# Side-chain swaps in a minibinder against 6-phosphogluconolactonase

The target was 6-phosphogluconolactonase from Propionibacteriaceae, an enzyme of the pentose phosphate pathway.

Target sequence: MTSAPRVLRYLDNEELTTGAGTLLVSALAEMQRRQEYVNLCLSGGPTVLSALTHFAALARTGAFDASRLQLWWASERFVTTTDPVRNSVQALSILAGAVTLVPSQIHAMPSRTGKTDPDDAAYAYAKDIGDTQFDITMLELGDDGHIASIFPNHPSYAVQSTTTLQAVGVADAPMDPPERVTLTLPAINRSRQVWMLASGATKQDALAGSLRGESRYPASQAHGADWTLWFADQDAAGELPCFRCDL

Starting binder, 68 residues: MSDKNRLYSIYYRIVIETDLTPREIGERVEREVEEYIASDEFSGDPDELLEDNAELYKLLVASFRLIR

Backbone model:
């Protein structure tokens, strides 16, 4: 089973995002020695996007084979295809400058089209996932402890205790835009590894509470099958116990 | 696979699959890099790989810790 979460501590946002992006390259380098494709599930957020920027810069080194990468998303804004707020648009704008990706490698959540709603998009995406196990799901911790589009004190979290679905639609999110598609906790938790990024002082309560297992924070319920890694800078880690620092 | 692929994969194995301290990780990686340079698989420039190793250690290891 699951192992206890590991916390990787960094001085600041720049070191965190550099470290996470570099460790992602290292993970792909090792995984591609053992398997043909690596399934990487991304989320939105400025910290994840900064880590992805460092990852993209290192992709030019040849440490891994970008043609053997399969991209998925844990959450998406349910807006039209060309809307720049889409997580997939933002991630691909970073990656396209560094590596060649073909359409078969890109598994974006469906956009708003015509009369479809977020639940229609979630159903379609769950079918696309099928039996796929993500190798790494990379998530950003919200100030309120949300991950993906699973929000505290909201039906998106309430449903998680009973759902068998891999993805659900979200309405009336407490952040703009109000409509989202999200992977469920069961789907996230089938990932081999879950990586949680938490940067800045506004994350202190949610980070500490999640690591204590406080169920009011959705992030407390996320884990990988093999590893759960938390990437935290000093400001986010201000309420955690002392570092374990063995020199 | 490239020399960089091997270097990055060495780091991942040691960083993620062990609970070593940063100093112990550095020492273990140095040994594995030296063994790789001495091996039949290596055909590159040893000085370049050692420079890459020093930079990768700085990027990955010098700052983080594990907590249980």
């Amino acid at each position: 089973m699951t192992s206890a979460p590991r916390v990787l501590r960094y001085l600041d946002n720049e070191e965190l995002t550099t470290g996470a992006g570099t460790l992602l390259v290292s993970a792909l380098a090792e995984m591609q020695r053992r398997q043909e494709y690596v399934n990487l599930c991304l989320s939105g957020g400025p910290t994840v996007l900064s880590a992805l920027t460092h990852f993209a810069a290192l992709a030019r080194t040849g440490a891994f084979d970008a043609s053997r990468l399969q991209l998925w998303w844990a959450s998406e804004r349910f807006v039209t295809t060309t809307d720049p707020v889409r997580n997939s648009v933002q991630a691909l704008s970073i990656l396209a400058g560094a590596v060649t990706l073909v359409p078969s490698q890109i598994h974006a959540m469906p956009s708003r089209t015509g009369k479809t709603d977020p639940d229609d998009a979630a159903y379609a995406y769950a079918k696309d996932i099928g039996d796929t196990q993500f190798d790494i799901t990379m998530l950003e911790l919200g100030d309120d402890g949300h991950i993906a589009s699973i929000f505290p004190n909201h039906p998106s979290y309430a449903v998680q205790s009973t759902t068998t679905l891999q993805a659900v639609g979200v309405a009336d999110a407490p952040m703009d835009p109000p409509e989202r598609v999200t992977l469920t906790l069961p789907a996230i938790n089938r990932s081999r590894q879950v990586w949680m990024l938490a940067s800045g002082a506004t994350k202190q309560d949610a980070l500490a509470g999640s690591l204590r297992g406080e169920s009011r924070y959705p992030a407390s319920q996320a884990h990988g099958a093999d590893w759960t890694l938390w990437f935290a800078d000093q400001d986010a880690a201000g309420e955690l116990p002392c570092f374990r620092c063995d020199l | 696979m490239s020399d960089k692929n091997r270097l990055y994969s060495i780091y991942y194995r040691i960083v993620i699959e062990t609970d070593l301290t940063p100093r112990e990780i550095g020492e273990r990686v140095e040994r594995e890099v030296e063994e790789y340079i001495a091996s039949d698989e290596f055909s590159g420039d040893p000085d370049e790989l050692l420079e890459d190793n020093a930079e990768l250690y700085k990027l990955l290891v010098a700052s983080f810790r594990l907590i249980r």

The site centred on a target helix bearing Thr22, Leu23, Ser26 and Glu30, with neighbouring strands and loops. All structures and binding effects came from computation and are plausible estimates, not measurements. Each variant was built on and compared with the best design so far, called the template.

## 1. p.Ile16Trp and p.Thr21Tyr

This variant was predicted to bind far less avidly than the template and was discarded. Binder Ile16, in the first helix, had rested against target Trp227 and Leu229 and made a backbone hydrogen bond to target Arg6. Binder Thr21, in a loop, had met target Asp246. The variant could not be placed reliably. Either aromatic ring may have been too bulky, but their effects were not separated.

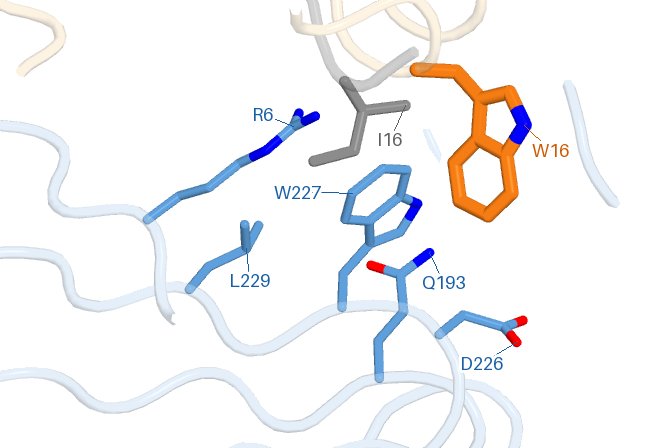
The p.Ile16Trp swap, overlaid on the earlier pose near target Arg6, Trp227 and Leu229, with the old side chain gray, the new one orange and target residues blue. In every panel, a dashed line is a polar contact in that particular model; the text goes by what most predictions agree on, which may be fewer bonds.

## 2. p.Arg65His

Evaluation of p.Arg65His gave about the same predicted binding, and the template was retained. In the binder's terminal strand, Arg65 had only grazed target Leu8 and Arg9, and histidine similarly grazed target Val7 and Leu8. Such marginal contact probably left little to lose.

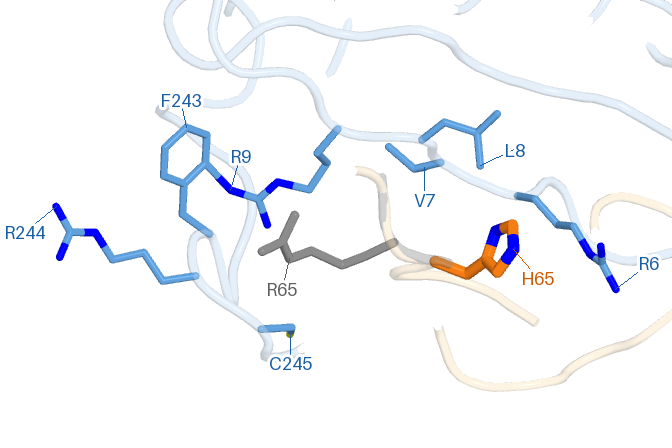
The p.Arg65His swap beside target Val7, Leu8 and Arg9.

## 3. p.Asp19Glu and p.Leu59Glu

With these swaps in place, the binder was expected to bind more loosely, so neither was kept. Binder Leu59, in the third helix, had leaned on target Thr22, whereas glutamate only skimmed target Thr18, Gly19, Thr22 and Leu58. In the loop, binder position 19 lost its faint contact with target Arg244. Elsewhere, binder Lys4, Asn5 and Phe64 lost contacts with target Ala63, Arg33 and Leu8, respectively. Placing a charge against an uncharged patch was a plausible cause, although it was not tested alone.

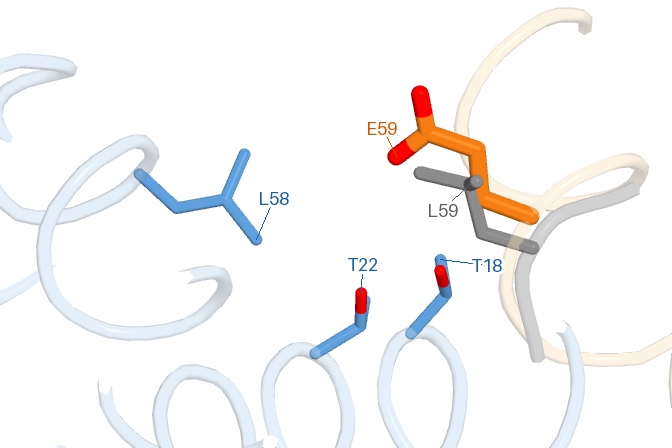
The p.Leu59Glu swap near target Thr18, Thr22 and Leu58.

## 4. p.Ser9Glu and p.Ile67Val

This variant was predicted to bind much less avidly than the template and was dropped. Binder Ser9, in the first helix, had fitted against target Ala29 and Glu30, and binder Ile67, in the strand, against target Arg9. No dependable binding arrangement emerged for the variant. Glutamate may have crowded and repelled target Glu30, while valine offered less nonpolar surface. Either could have contributed.

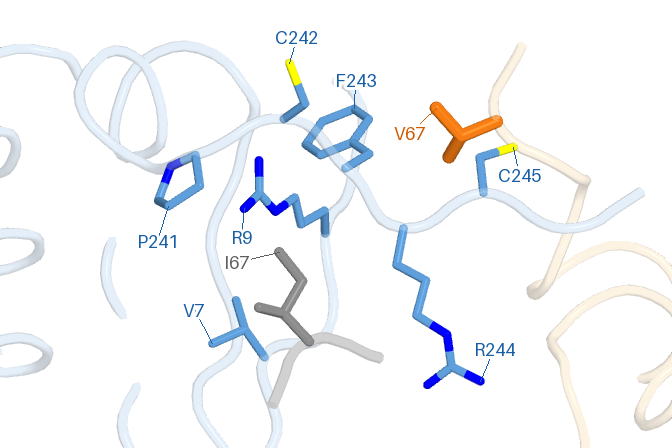
The p.Ile67Val swap, overlaid on the earlier pose near target Val7, Arg9 and Phe243.

## 5. p.Arg65Phe

Evaluation of p.Arg65Phe indicated weaker predicted binding, and the template stood. Where binder Arg65 had brushed target Leu8 and Arg9, the phenyl ring settled against target Arg9, Phe243, Arg244 and Cys245. These contacts did not explain the decline: a more extensive fit was not enough to make a better design.

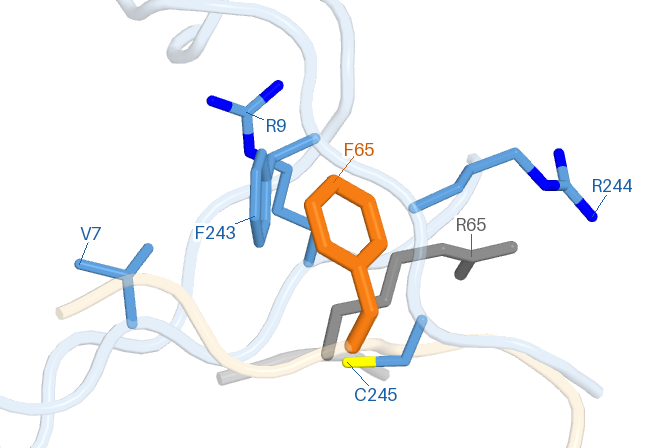
The p.Arg65Phe swap among target Arg9, Phe243, Arg244 and Cys245.

## 6. p.Tyr12Phe and p.Phe64Leu

Once both swaps were made, the binder was expected to bind far more loosely, and they were rejected. Binder Tyr12, in the first helix, had lain across target Ser26, Ala27 and Glu30 and hydrogen-bonded to target Gln193. Binder Phe64, in the loop before the strand, had covered target Leu8 and Tyr10. The variant's position on the target was uncertain. One swap removed a hydroxyl and the other an aromatic ring, and either loss may have mattered.

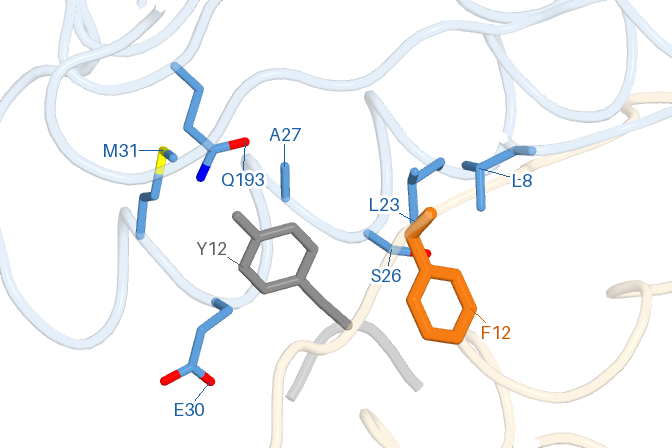
The p.Tyr12Phe swap, overlaid on the earlier pose near target Ser26, Ala27, Glu30 and Gln193.

## 7. p.Ser2Thr

The p.Ser2Thr variant was predicted to bind about as well as the template, which remained unchanged. Near the binder's amino terminus, both serine and threonine hydrogen-bonded to the backbone of target Gly62. Threonine retains a hydroxyl, and its extra methyl group apparently made little difference.

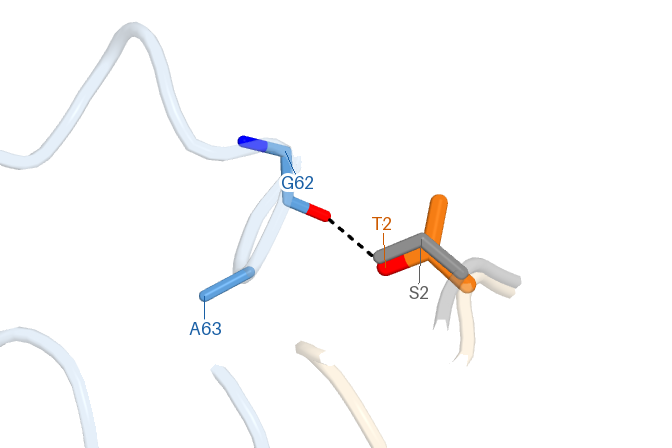
The p.Ser2Thr swap beside target Gly62 and Ala63.

## 8. p.Arg23Glu

Evaluation of p.Arg23Glu gave stronger predicted binding, and this variant became the template. Binder Arg23, in the second helix, had hydrogen-bonded to the backbone of target Leu247, whereas glutamate made no lasting contact with the target. The gain was therefore not explained by direct contacts. The charge reversal might have acted through the binder's own fold or its overall electrostatics.

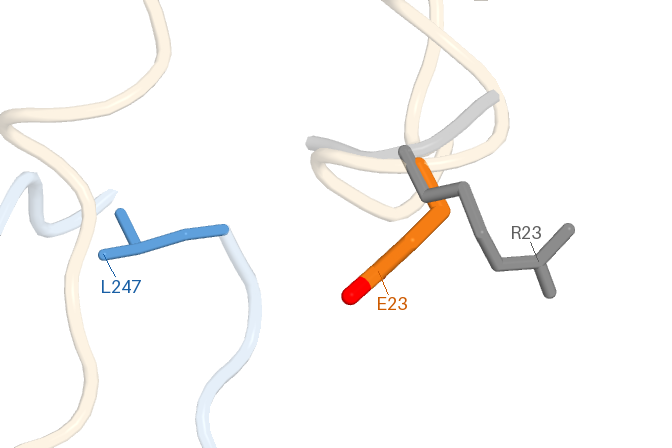
The p.Arg23Glu swap near target Leu247.

## 9. p.Ile14Val and p.Thr18Leu

With this pair introduced, the binder was expected to bind more tightly, and both swaps joined p.Arg23Glu in the template. Both lay in the first helix. Binder position 14 had no persistent target contact before or after, and position 18 gave up a backbone hydrogen bond to target Arg6.

Other contacts shifted. Binder Glu17 gained a salt bridge with target Arg34, although it also approached the like-charged target Glu30. Binder Ile67 formed a backbone-to-backbone hydrogen bond with target Val7. Meanwhile, binder Val15 left target Leu23, and binder Arg65 lost a salt bridge with target Glu15. The pair may have reseated the binder indirectly, but neither swap could be credited alone.

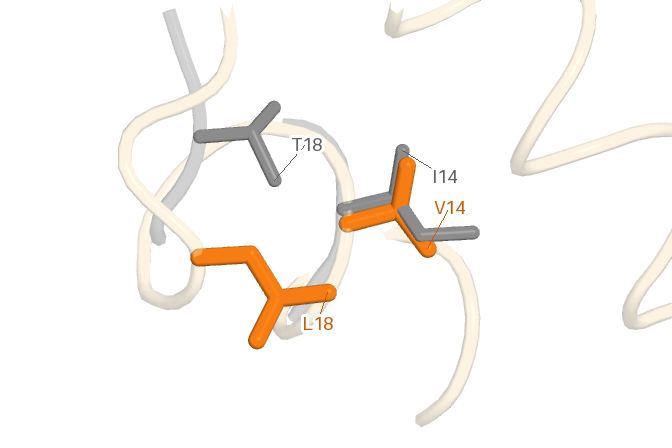
The p.Thr18Leu and p.Ile14Val swaps, with no target residue close enough to be drawn.

## 10. p.Ile16Leu

The p.Ile16Leu variant was predicted to bind far less avidly than the template and was set aside. Binder Ile16 had by then nestled against target Leu23 and Leu229. Leucine kept the backbone hydrogen bond to target Arg6, but lay against target Arg6 and Leu229, leaving Leu23. Binder Glu17 moved away from target Glu30 and Arg34, and binder Leu59 from target Thr22. Because the two side chains are isomers, the result suggested that shape mattered here, beyond size and hydrophobicity.

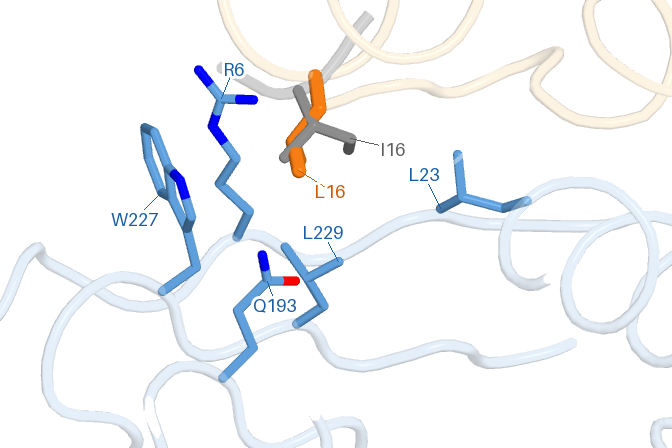
The p.Ile16Leu swap among target Arg6, Leu23 and Leu229.

## 11. p.Tyr8Val

Evaluation of p.Tyr8Val gave much weaker predicted binding, so tyrosine was retained. Binder Tyr8, in the first helix, had spanned target Val25, Ser26 and Ala63. With valine, no trustworthy arrangement of the complex was obtained. The short side chain probably could not cover this largely nonpolar surface, and its branching may also have disfavored the helix.

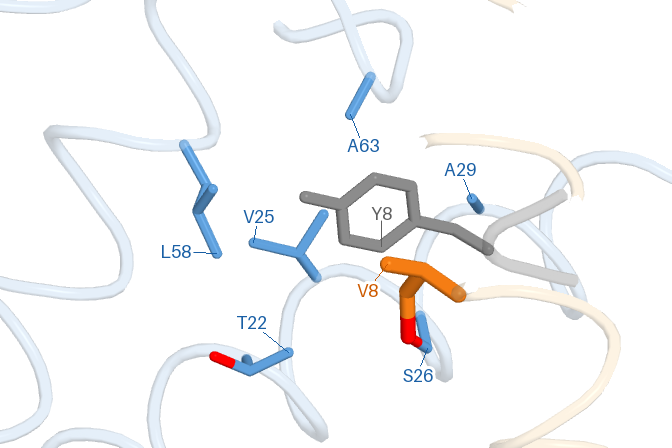
The p.Tyr8Val swap near target Val25, Ser26 and Ala63.

## 12. p.Arg6Leu

After this swap, the binder was expected to bind far more loosely, and the template was kept. Binder Arg6, in the first helix, had lain against target Arg33 despite their like charges, whereas leucine scarcely reached it. The salt bridge from binder Glu17 to target Arg34 disappeared, as did the backbone hydrogen bonds from binder Arg65 and Ile67 to target Arg9 and Val7. Arginines can stack through their flat guanidinium groups, so the apparent repulsion may have concealed a useful contact.

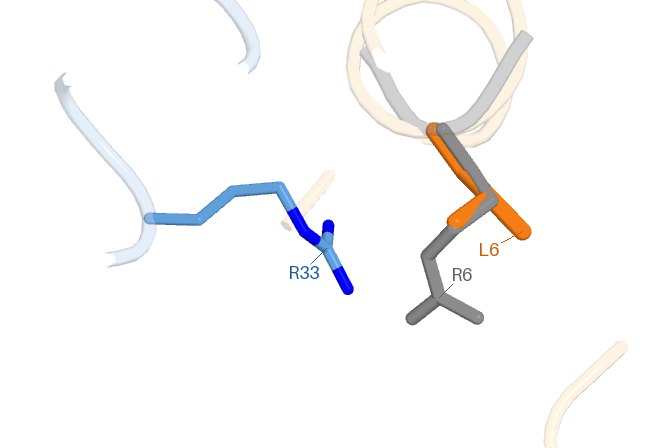
The p.Arg6Leu swap beside target Arg33.

## 13. p.Ser2Asn and p.Tyr12His

This variant was predicted to bind much less avidly than the template and was not carried forward. Binder Asn2 preserved the hydrogen bond to the target Gly62 backbone. Binder His12, like tyrosine, met target Ser26, Ala27 and Glu30 and hydrogen-bonded to target Gln193. Binder Val15 regained target Leu23, while binder Asn5 lost its hydrogen bond to target Arg33. These modest changes did not account for so large a decline, and neither swap was isolated.

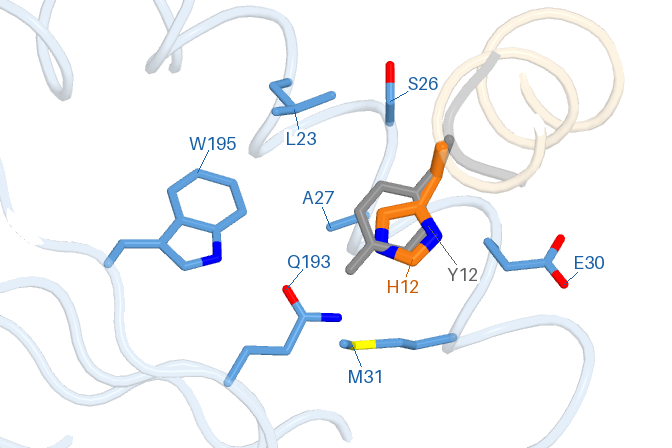
The p.Tyr12His swap near target Ser26, Ala27, Glu30 and Gln193.

## 14. p.Ile67Met and p.Arg68Leu

Evaluation of this pair gave weaker predicted binding, and both swaps were discarded. Binder Ile67 had rested on target Val7 and Arg9, with a backbone hydrogen bond to Val7. Methionine lost these contacts and met target Arg6 instead. Binder position 68 lost its light contact with target Ala4 and Arg6. Branched isoleucine favors strands, so its removal may have loosened the strand pairing, although p.Arg68Leu could also have contributed.

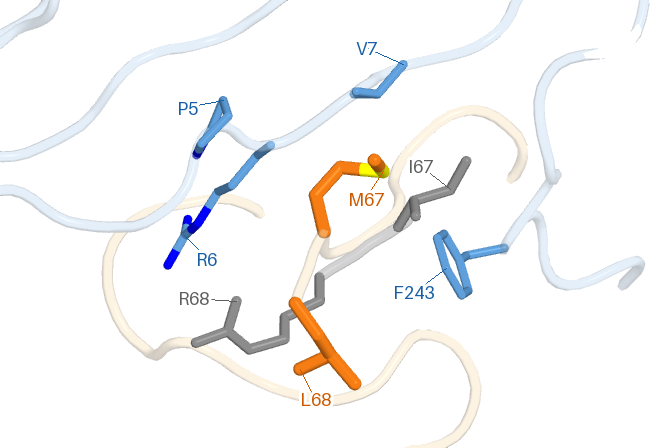
The p.Ile67Met and p.Arg68Leu swaps near target Arg6 and Val7, with the old binder overlaid on the new pose.

## 15. p.Ile16Pro

With p.Ile16Pro in place, the binder was expected to bind far more loosely, and isoleucine was retained. Proline kept the backbone hydrogen bond to target Arg6 and the contact with Leu229, but exchanged target Leu23 for Trp227. Binder Tyr8, Val15 and Leu60 gained contacts with target Ser26, Leu23 and Gly19, respectively. However, binder Asn5 lost its hydrogen bond to target Arg33, and binder Glu17 left target Glu30 and Arg34. Like leucine, proline probably fitted less well than isoleucine, and it may also have distorted the helix.

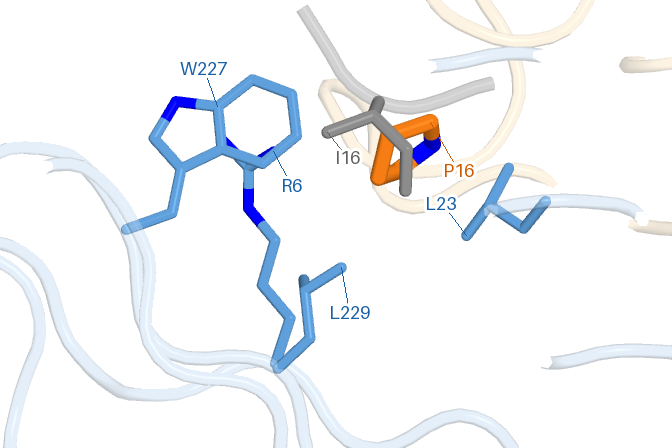
The p.Ile16Pro swap among target Arg6, Leu23, Trp227 and Leu229.

## Final design and the preferences of this target

The best design carried p.Ile14Val, p.Thr18Leu and p.Arg23Glu. It was predicted to bind far better than the starting binder, with a confidently modelled interface.

Final sequence: MSDKNRLYSIYYRVVIELDLTPEEIGERVEREVEEYIASDEFSGDPDELLEDNAELYKLLVASFRLIR

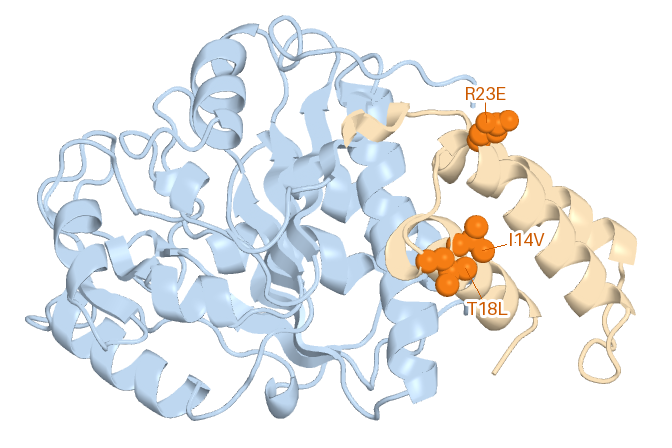
The final complex, with the target pale blue, the binder pale orange and side chains that differ from the start as orange spheres.

The predictions favored a first helix with a large aromatic at position 8 over target Val25, Ser26 and Ala63, isoleucine at 16 against target Leu23 and Leu229, and arginine at 6 beside target Arg33. Single swaps supported each of these. Paired swaps gave weaker support for binder Ser9 near target Glu30, Tyr12 reaching target Gln193, Leu59 on target Thr22, Phe64 over target Leu8 and Tyr10, and Ile67 alongside target Val7. The salt bridge from binder Glu17 to target Arg34 also accompanied the best design.

Binder position 2 tolerated threonine and position 65 histidine, while the predicted gains came from side chains with no lasting target contact in the final design. The predictions argued against reshaping binder Ile16, shrinking Tyr8, replacing Arg6 with leucine or placing phenylalanine at 65, and more tentatively against acidic side chains at 9 and 59.